Designing a minibinder against a putative efflux transporter

The surface covered by the binder was made of short strands, a small helix and neighboring loops, with nonpolar side chains lying among charged ones. It belonged to a putative efflux transporter from Rhodospirillales, an RND family membrane fusion protein subunit, of which the sequence here may be one domain. All structures and binding effects described below were predicted by computation, and none was measured.

Target sequence: MAGLDDYFVGERVLVSVTAGQRAAYVVPEAFLLRRFGVSYVRLKNGAEVTVQPGLMVEGGREILAGLTDGDVVVTP

Starting binder sequence: SNLTLEFPNPYPGDPELRRIFEESGDEMRAFFKSIGVPFDAEIQPDGNLRTTVDVSKMSEKEIAEYNRMWMEMYEKVQAEVERIRAAQ

Predicted structure:
């Protein structure tokens, strides 16, 4: 998937690439943890949540999957 | 898509850490007011700073500026924490 127009043809896979969709979340770099090639964030409730990172943006990183509204992400 | 971030405060009684959070929160509020994006920043009862903002409609440049403000605050907090620990 080139991150372009193929996201939406099937039922799932991707969506809206020609129209362009911003990732729902971007976190500053200090919030993103990596361990053995796996990216995750820490929540206030103590959970460590695996996330799928996306493109780097200045000072931070897109989060493509793993977060939802209501999550409180904390620095480690 | 509301992003809620929280910066833990390991020394909630330290007046300089509170000042850093207050000044950083003021800077962020002014920025978000200037671009018309709803933004909340509040020092919690435990001394942590919590921010909430919907990043889905912000431009890449606006998101970068928000990230820069967070990282600058992070650096200021780390410097004060190191000062406290060196004095103990």
């Amino acid at each position: 998937m080139a991150g372009l127009d193929d996201y939406f043809v099937g039922e799932r896979v991707l969506v809206s690439v020609t129209a362009g969709q911003r990732a729902a979340y971007v976190v500053p770099e200090a919030f993103l943890l990596r361990r053995f090639g796996v990216s995750y964030v820490r929540l206030k409730n103590g959970a460590e949540v695996t996330v799928q990172p996306g493109l780097m943006v200045e000072g931070g990183r897109e989060i493509l999957a793993g977060l939802t509204d209501g999550d409180v992400v904390v620095t480690p | 898509s509301n992003l809620t971030l929280e910066f833990p405060n390991p020394y909630p009684g330290d007046p300089e850490l509170r000042r850093i959070f207050e000044e950083s929160g003021d800077e962020m509020r002014a920025f978000f007011k200037s671009i018309g994006v709803p933004f909340d920043a509040e020092i919690q009862p435990d001394g942590n700073l919590r921010t909430t903002v919907d990043v889905s409609k912000m431009s890449e440049k606006e998101i970068a500026e928000y990230n820069r403000m967070w990282m600058e605050m992070y650096e200021k907090v780390q410097a004060e924490v190191e000062r406290i620990r060196a004095a103990q």

The 88-residue binder laid its first strand alongside target residues V72 to T75 and rested its second helix against the region around P28 and E58. Each variant was built from the best design so far, called the parent sequence, and compared with it.

The first variant was L5Y+P8T. Binder L5 had nestled against target P28, F31 and V73, while P8 only grazed V74 and T75. Binding was predicted to be far looser than for the parent sequence, and no reliable complex emerged. Tyrosine may have been too bulky and polar for the site, although P8T could have contributed.

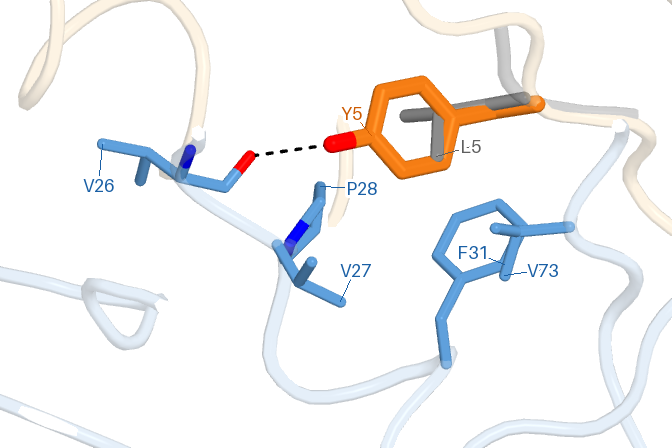
L5Y beside target P28, F31 and V73, with the old side chain gray, the new one orange and target residues blue. These views use one predicted model apiece and draw its polar contacts as dashes; the description keeps to bonds found in a majority of the models.

In E6H+A64I, the original binder E6 had formed a salt bridge with target K44, touched V72 and hydrogen-bonded through its backbone to V73 and T75. Binder A64 had rested on target E58. The variant showed a large loss of predicted affinity and could not be placed with confidence. Histidine lacks the negative charge that complements lysine, a plausible cost that could not be separated from A64I.

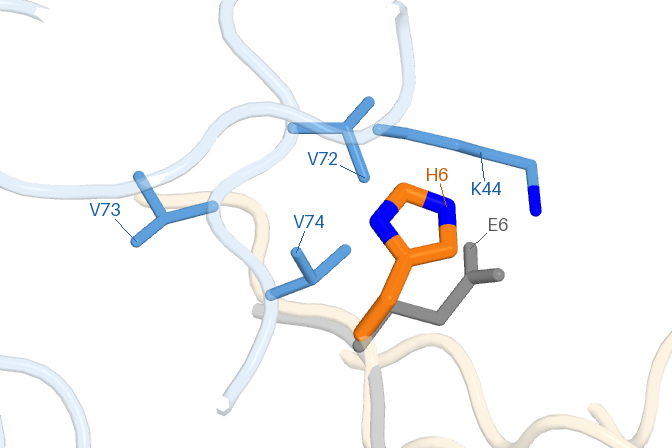
E6H, overlaid on the parent's pose, near target K44 and V72 to V74.

L5Q altered only the leucine lying against target P28, F31 and V73. The modelled binder gripped the target far worse and had no dependable pose. Glutamine is close to leucine in size, so the likely trouble was burying a polar amide among nonpolar groups.

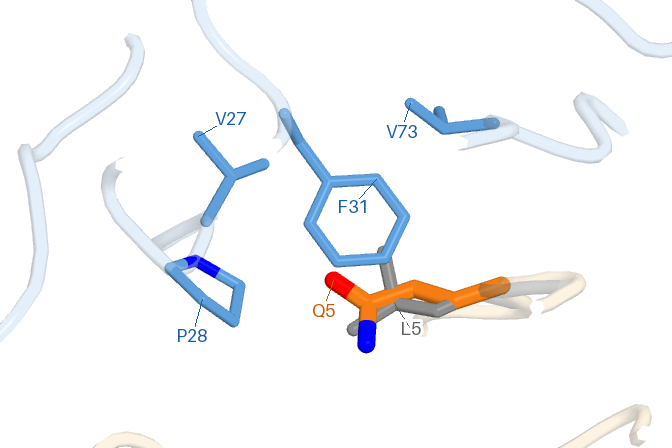
L5Q, overlaid on the parent's pose, near target P28, F31 and V73.

L5V+E60D shortened that same leucine and binder E60, which had only brushed target R22. The binder appeared, in the prediction, to bind far less tightly, and its placement was uncertain. Valine is nonpolar but may not have reached far enough to fill the site. An effect of E60D was not excluded.

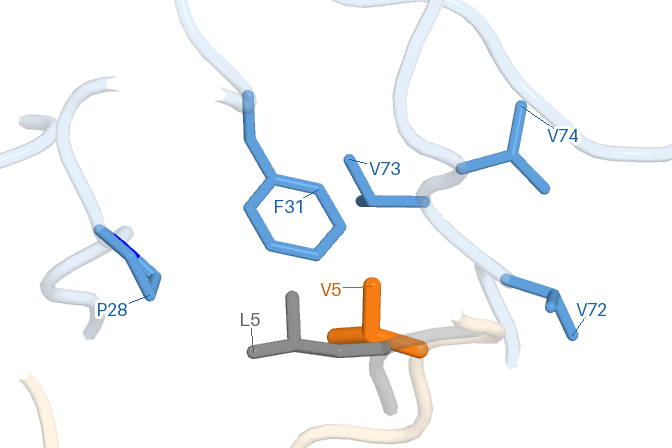
L5V, overlaid on the parent's pose, near target P28, F31 and V73.

T4I+R50K changed two binder residues that leaned on target V72. T4 also shared backbone hydrogen bonding with V73, and R50 sat near the like charge of K44. Computed affinity declined sharply, with no convincing pose. Isoleucine suits a strand and lysine keeps the positive charge, so the contacts offered no clear explanation.

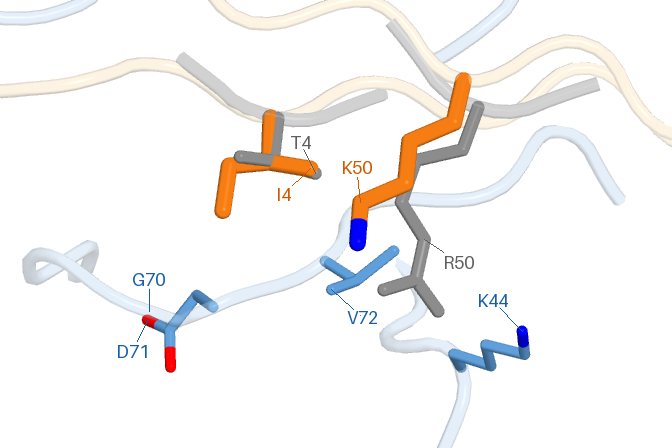
T4I and R50K near target K44, D71 and V72.

E6L replaced the binder glutamate that paired with target K44. With it in place, the target was predicted to be engaged far worse, and no trustworthy complex formed. Leucine can still make backbone hydrogen bonds but cannot form a salt bridge, which suggested that the charge mattered, as it may have with histidine.

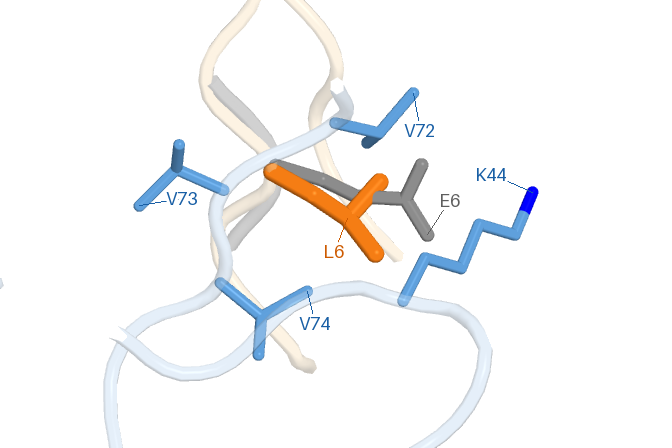
E6L near target K44 and V72 to V74.

N48H+A64T changed binder N48, at the fringe of target K44, and A64, against target E58. The prediction flagged it as probably looser than the parent sequence, and its pose was unresolved. A branched threonine might have crowded the helix contact, but either change could have been responsible.

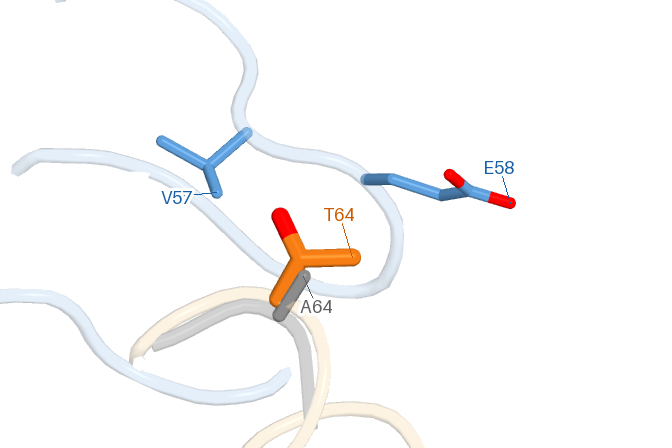
A64T beside target V57 and E58.

P8E replaced the binder loop proline that had skimmed target V74 and T75. The variant showed a large gain in predicted affinity. E8 formed a salt bridge with target R42, rested on V74 and made a backbone hydrogen bond to T75. Unlike proline, glutamate has a backbone NH to donate, so it probably extended the strand pairing as well as adding a complementary charge. P8E entered the parent sequence.

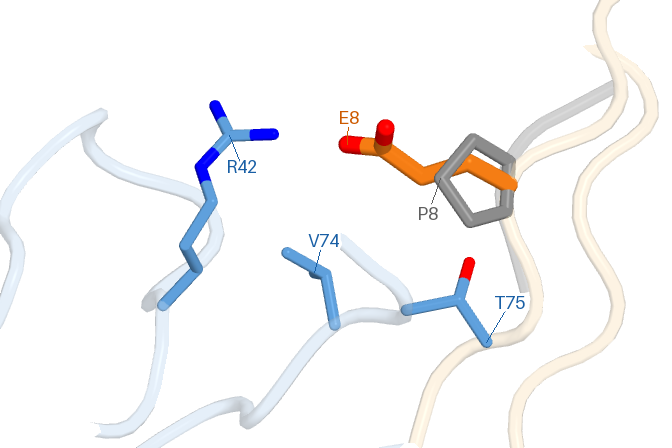
P8E with target R42, V74 and T75.

A64V+N67S changed two residues in the binder's second helix. A64 had touched target E58, while N67 hydrogen-bonded to the E58 backbone and lay against G59. This binder was predicted to grip the target far worse. V64 reached V57 as well as E58, but S67 kept only the G59 contact, and binder V55 lost target Y25. Serine was probably too short for the hydrogen bond, and valine may have nudged the helix.

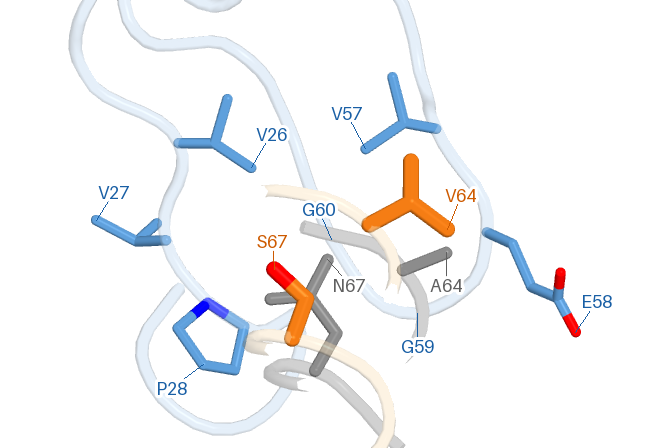
N67S and A64V facing target V57, E58 and G59.

In S1N+W70F, binder S1 had touched target A24 and Y25, and W70 had covered P28 and F31. The modelled binder appeared to bind less tightly. N1 touched only A24, while F70 kept both of the tryptophan's partners. Elsewhere, binder V55 gained target V26, but E8 lost R42 and V74, and M71 lost A30. The smaller ring may have let the interface shift, though neither change was tested alone.

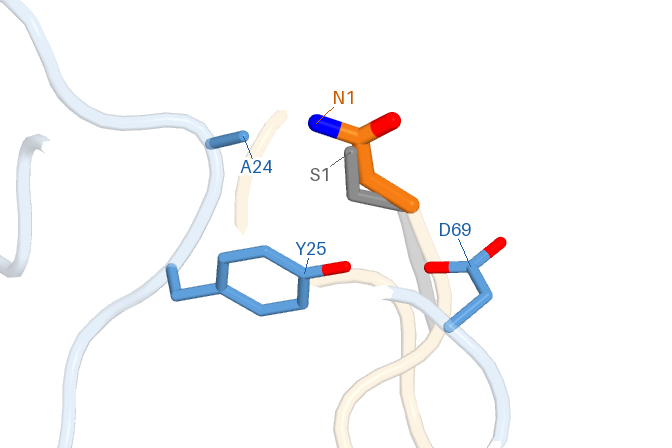
S1N near target A24, Y25 and D69.

T4F+E6D changed the two binder strand residues flanking L5, which had lain on target V72, with E6 also bridging to K44. Predicted affinity declined steeply. D6 kept that salt bridge, F4 added contact with target G70 and backbone bonding to D71, and the binder's first three residues found extra partners. However, the bridge from binder E8 to target R42 disappeared, as did the contact of V55 with Y25. The strand may have settled in a less favorable position, a reminder that added contacts need not help.

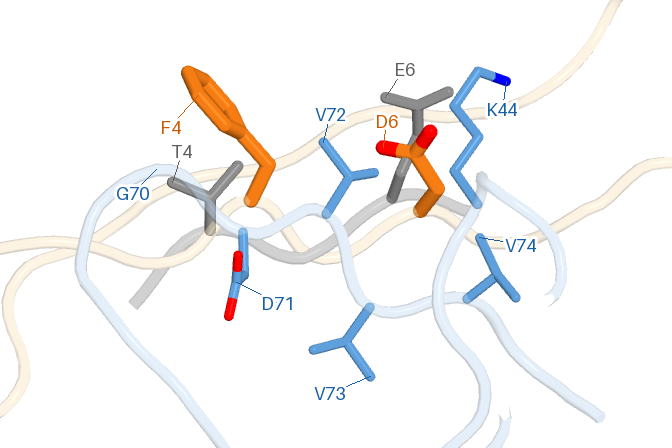
E6D and T4F along target K44 and G70 to V74.

L5Q was then tried on the parent sequence containing E8, again replacing the leucine against target P28, F31 and V73. The target was predicted to be engaged far worse, with no credible pose. The contacts supplied by E8 evidently could not offset a polar residue at this site.

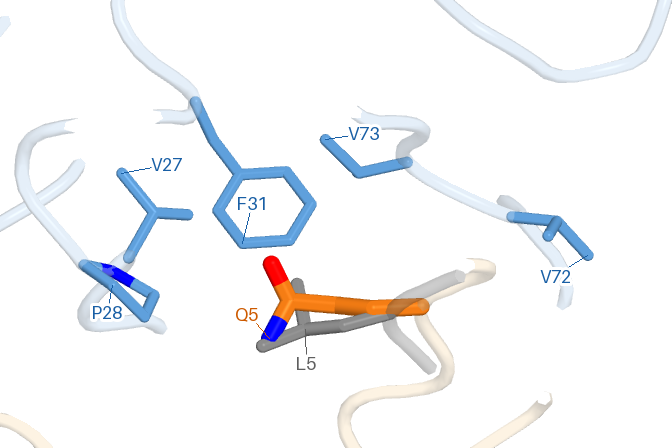
L5Q, overlaid on the pose of the E8-containing parent, near target P28, F31 and V73.

E60Q removed the charge from a binder residue that lightly touched target R22 and V57. Its predicted binding was practically indistinguishable from that of the parent sequence. Q60 kept only the faint V57 contact, suggesting that the attraction to R22 had contributed little. The change was not kept.

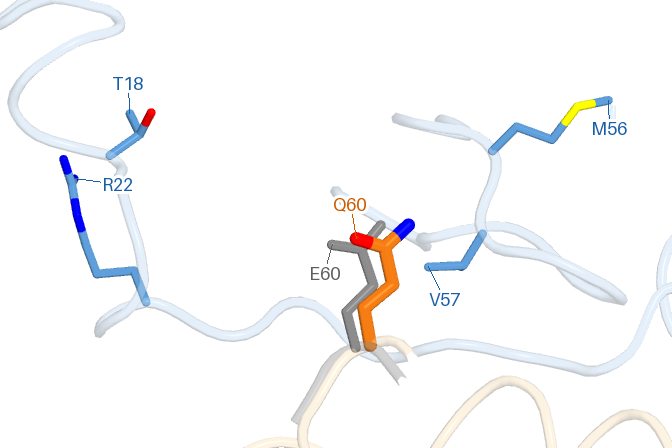
E60Q near target R22 and V57.

V55I enlarged a binder loop residue that had rested on target Y25. The variant showed a gain in computed affinity. I55 only grazed A24 and V26, while binder S1 acquired a hydrogen bond to the A24 backbone. The benefit may have been indirect, since isoleucine's own contacts did not explain it. V55I was carried forward.

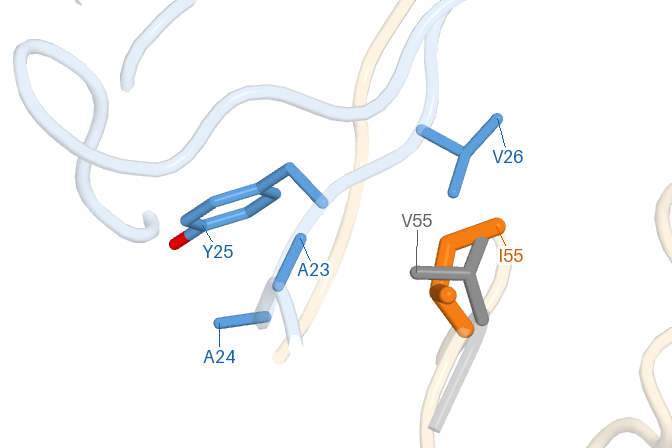
V55I beside target A24, Y25 and V26.

N2D+L3A changed binder N2, whose backbone hydrogen-bonded to target D69, and L3, which lay against Y25. The predicted grip was far worse, and the binder had no reliable placement. Aspartate may have been repelled by D69, and alanine would cover much less of the tyrosine ring. The two effects could not be separated.

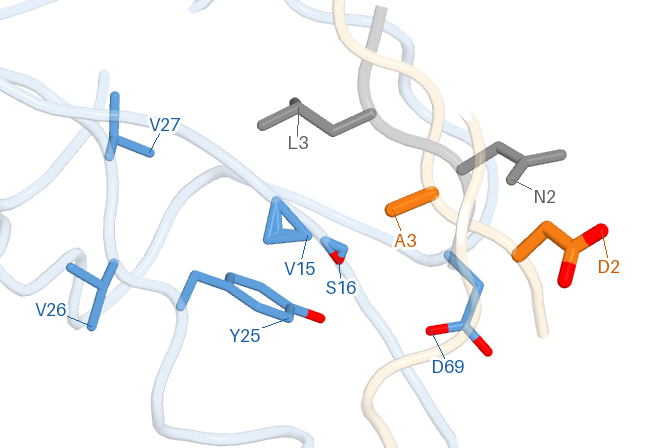
L3A and N2D near target Y25, V26 and D69.

In S1M+T51S, binder S1 had touched target A24 and Y25 and hydrogen-bonded to the A24 backbone, while T51 had no lasting target contact. The modelled binder appeared to bind more tightly. M1 gave up the hydrogen bond but spread across A23, A24 and Y25, and S51 still had no steady partner. Binder I55 settled onto target V26, while E6 lost V72 and E8 lost its packing on V74. Broader nonpolar coverage by methionine was a plausible cause, although T51S could have helped indirectly. Both changes were kept.

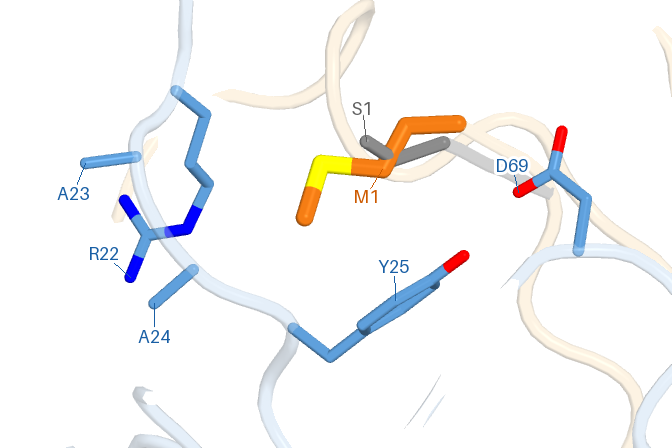
S1M beside target A23, A24 and Y25.

The best design overall carried S1M+P8E+T51S+V55I. It had a confidently modelled interface and was predicted to bind far better than the starting binder.

Final binder sequence: MNLTLEFENPYPGDPELRRIFEESGDEMRAFFKSIGVPFDAEIQPDGNLRSTVDISKMSEKEIAEYNRMWMEMYEKVQAEVERIRAAQ

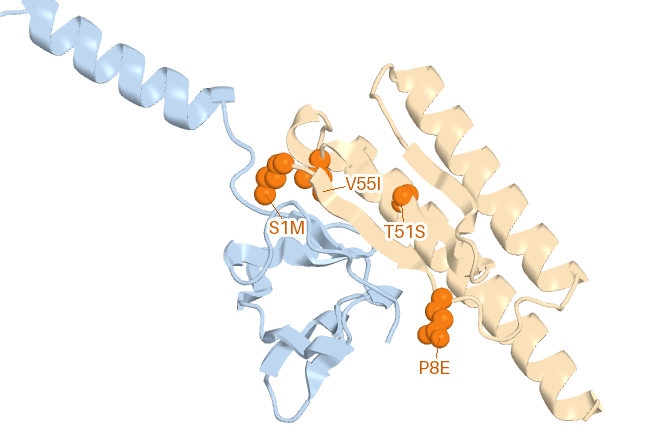
The final complex, with the target pale blue, the binder pale orange and side chains differing from the start shown as orange spheres.

Taken together, the predictions favored a binder strand paired with target V73 and T75, with leucine at position 5 against P28, F31 and V73, and glutamate at position 6 facing K44. They favored glutamate over proline at position 8, where the backbone bond to T75 persisted in the final design although the R42 salt bridge did not. Nonpolar M1, L3 and I55 suited target A23 to V26, while the helix retained a small A64, a hydrogen-bonding N67 and a broad W70. Position 60 tolerated losing its charge. The clearest things to avoid were a polar residue at position 5 and loss of the negative charge at position 6. Resizing L5, enlarging T4 or A64, shortening L3, E6, N67 or W70, and placing an acid beside target D69 also accompanied weaker predicted binding, but only in paired changes, so those cautions were less certain.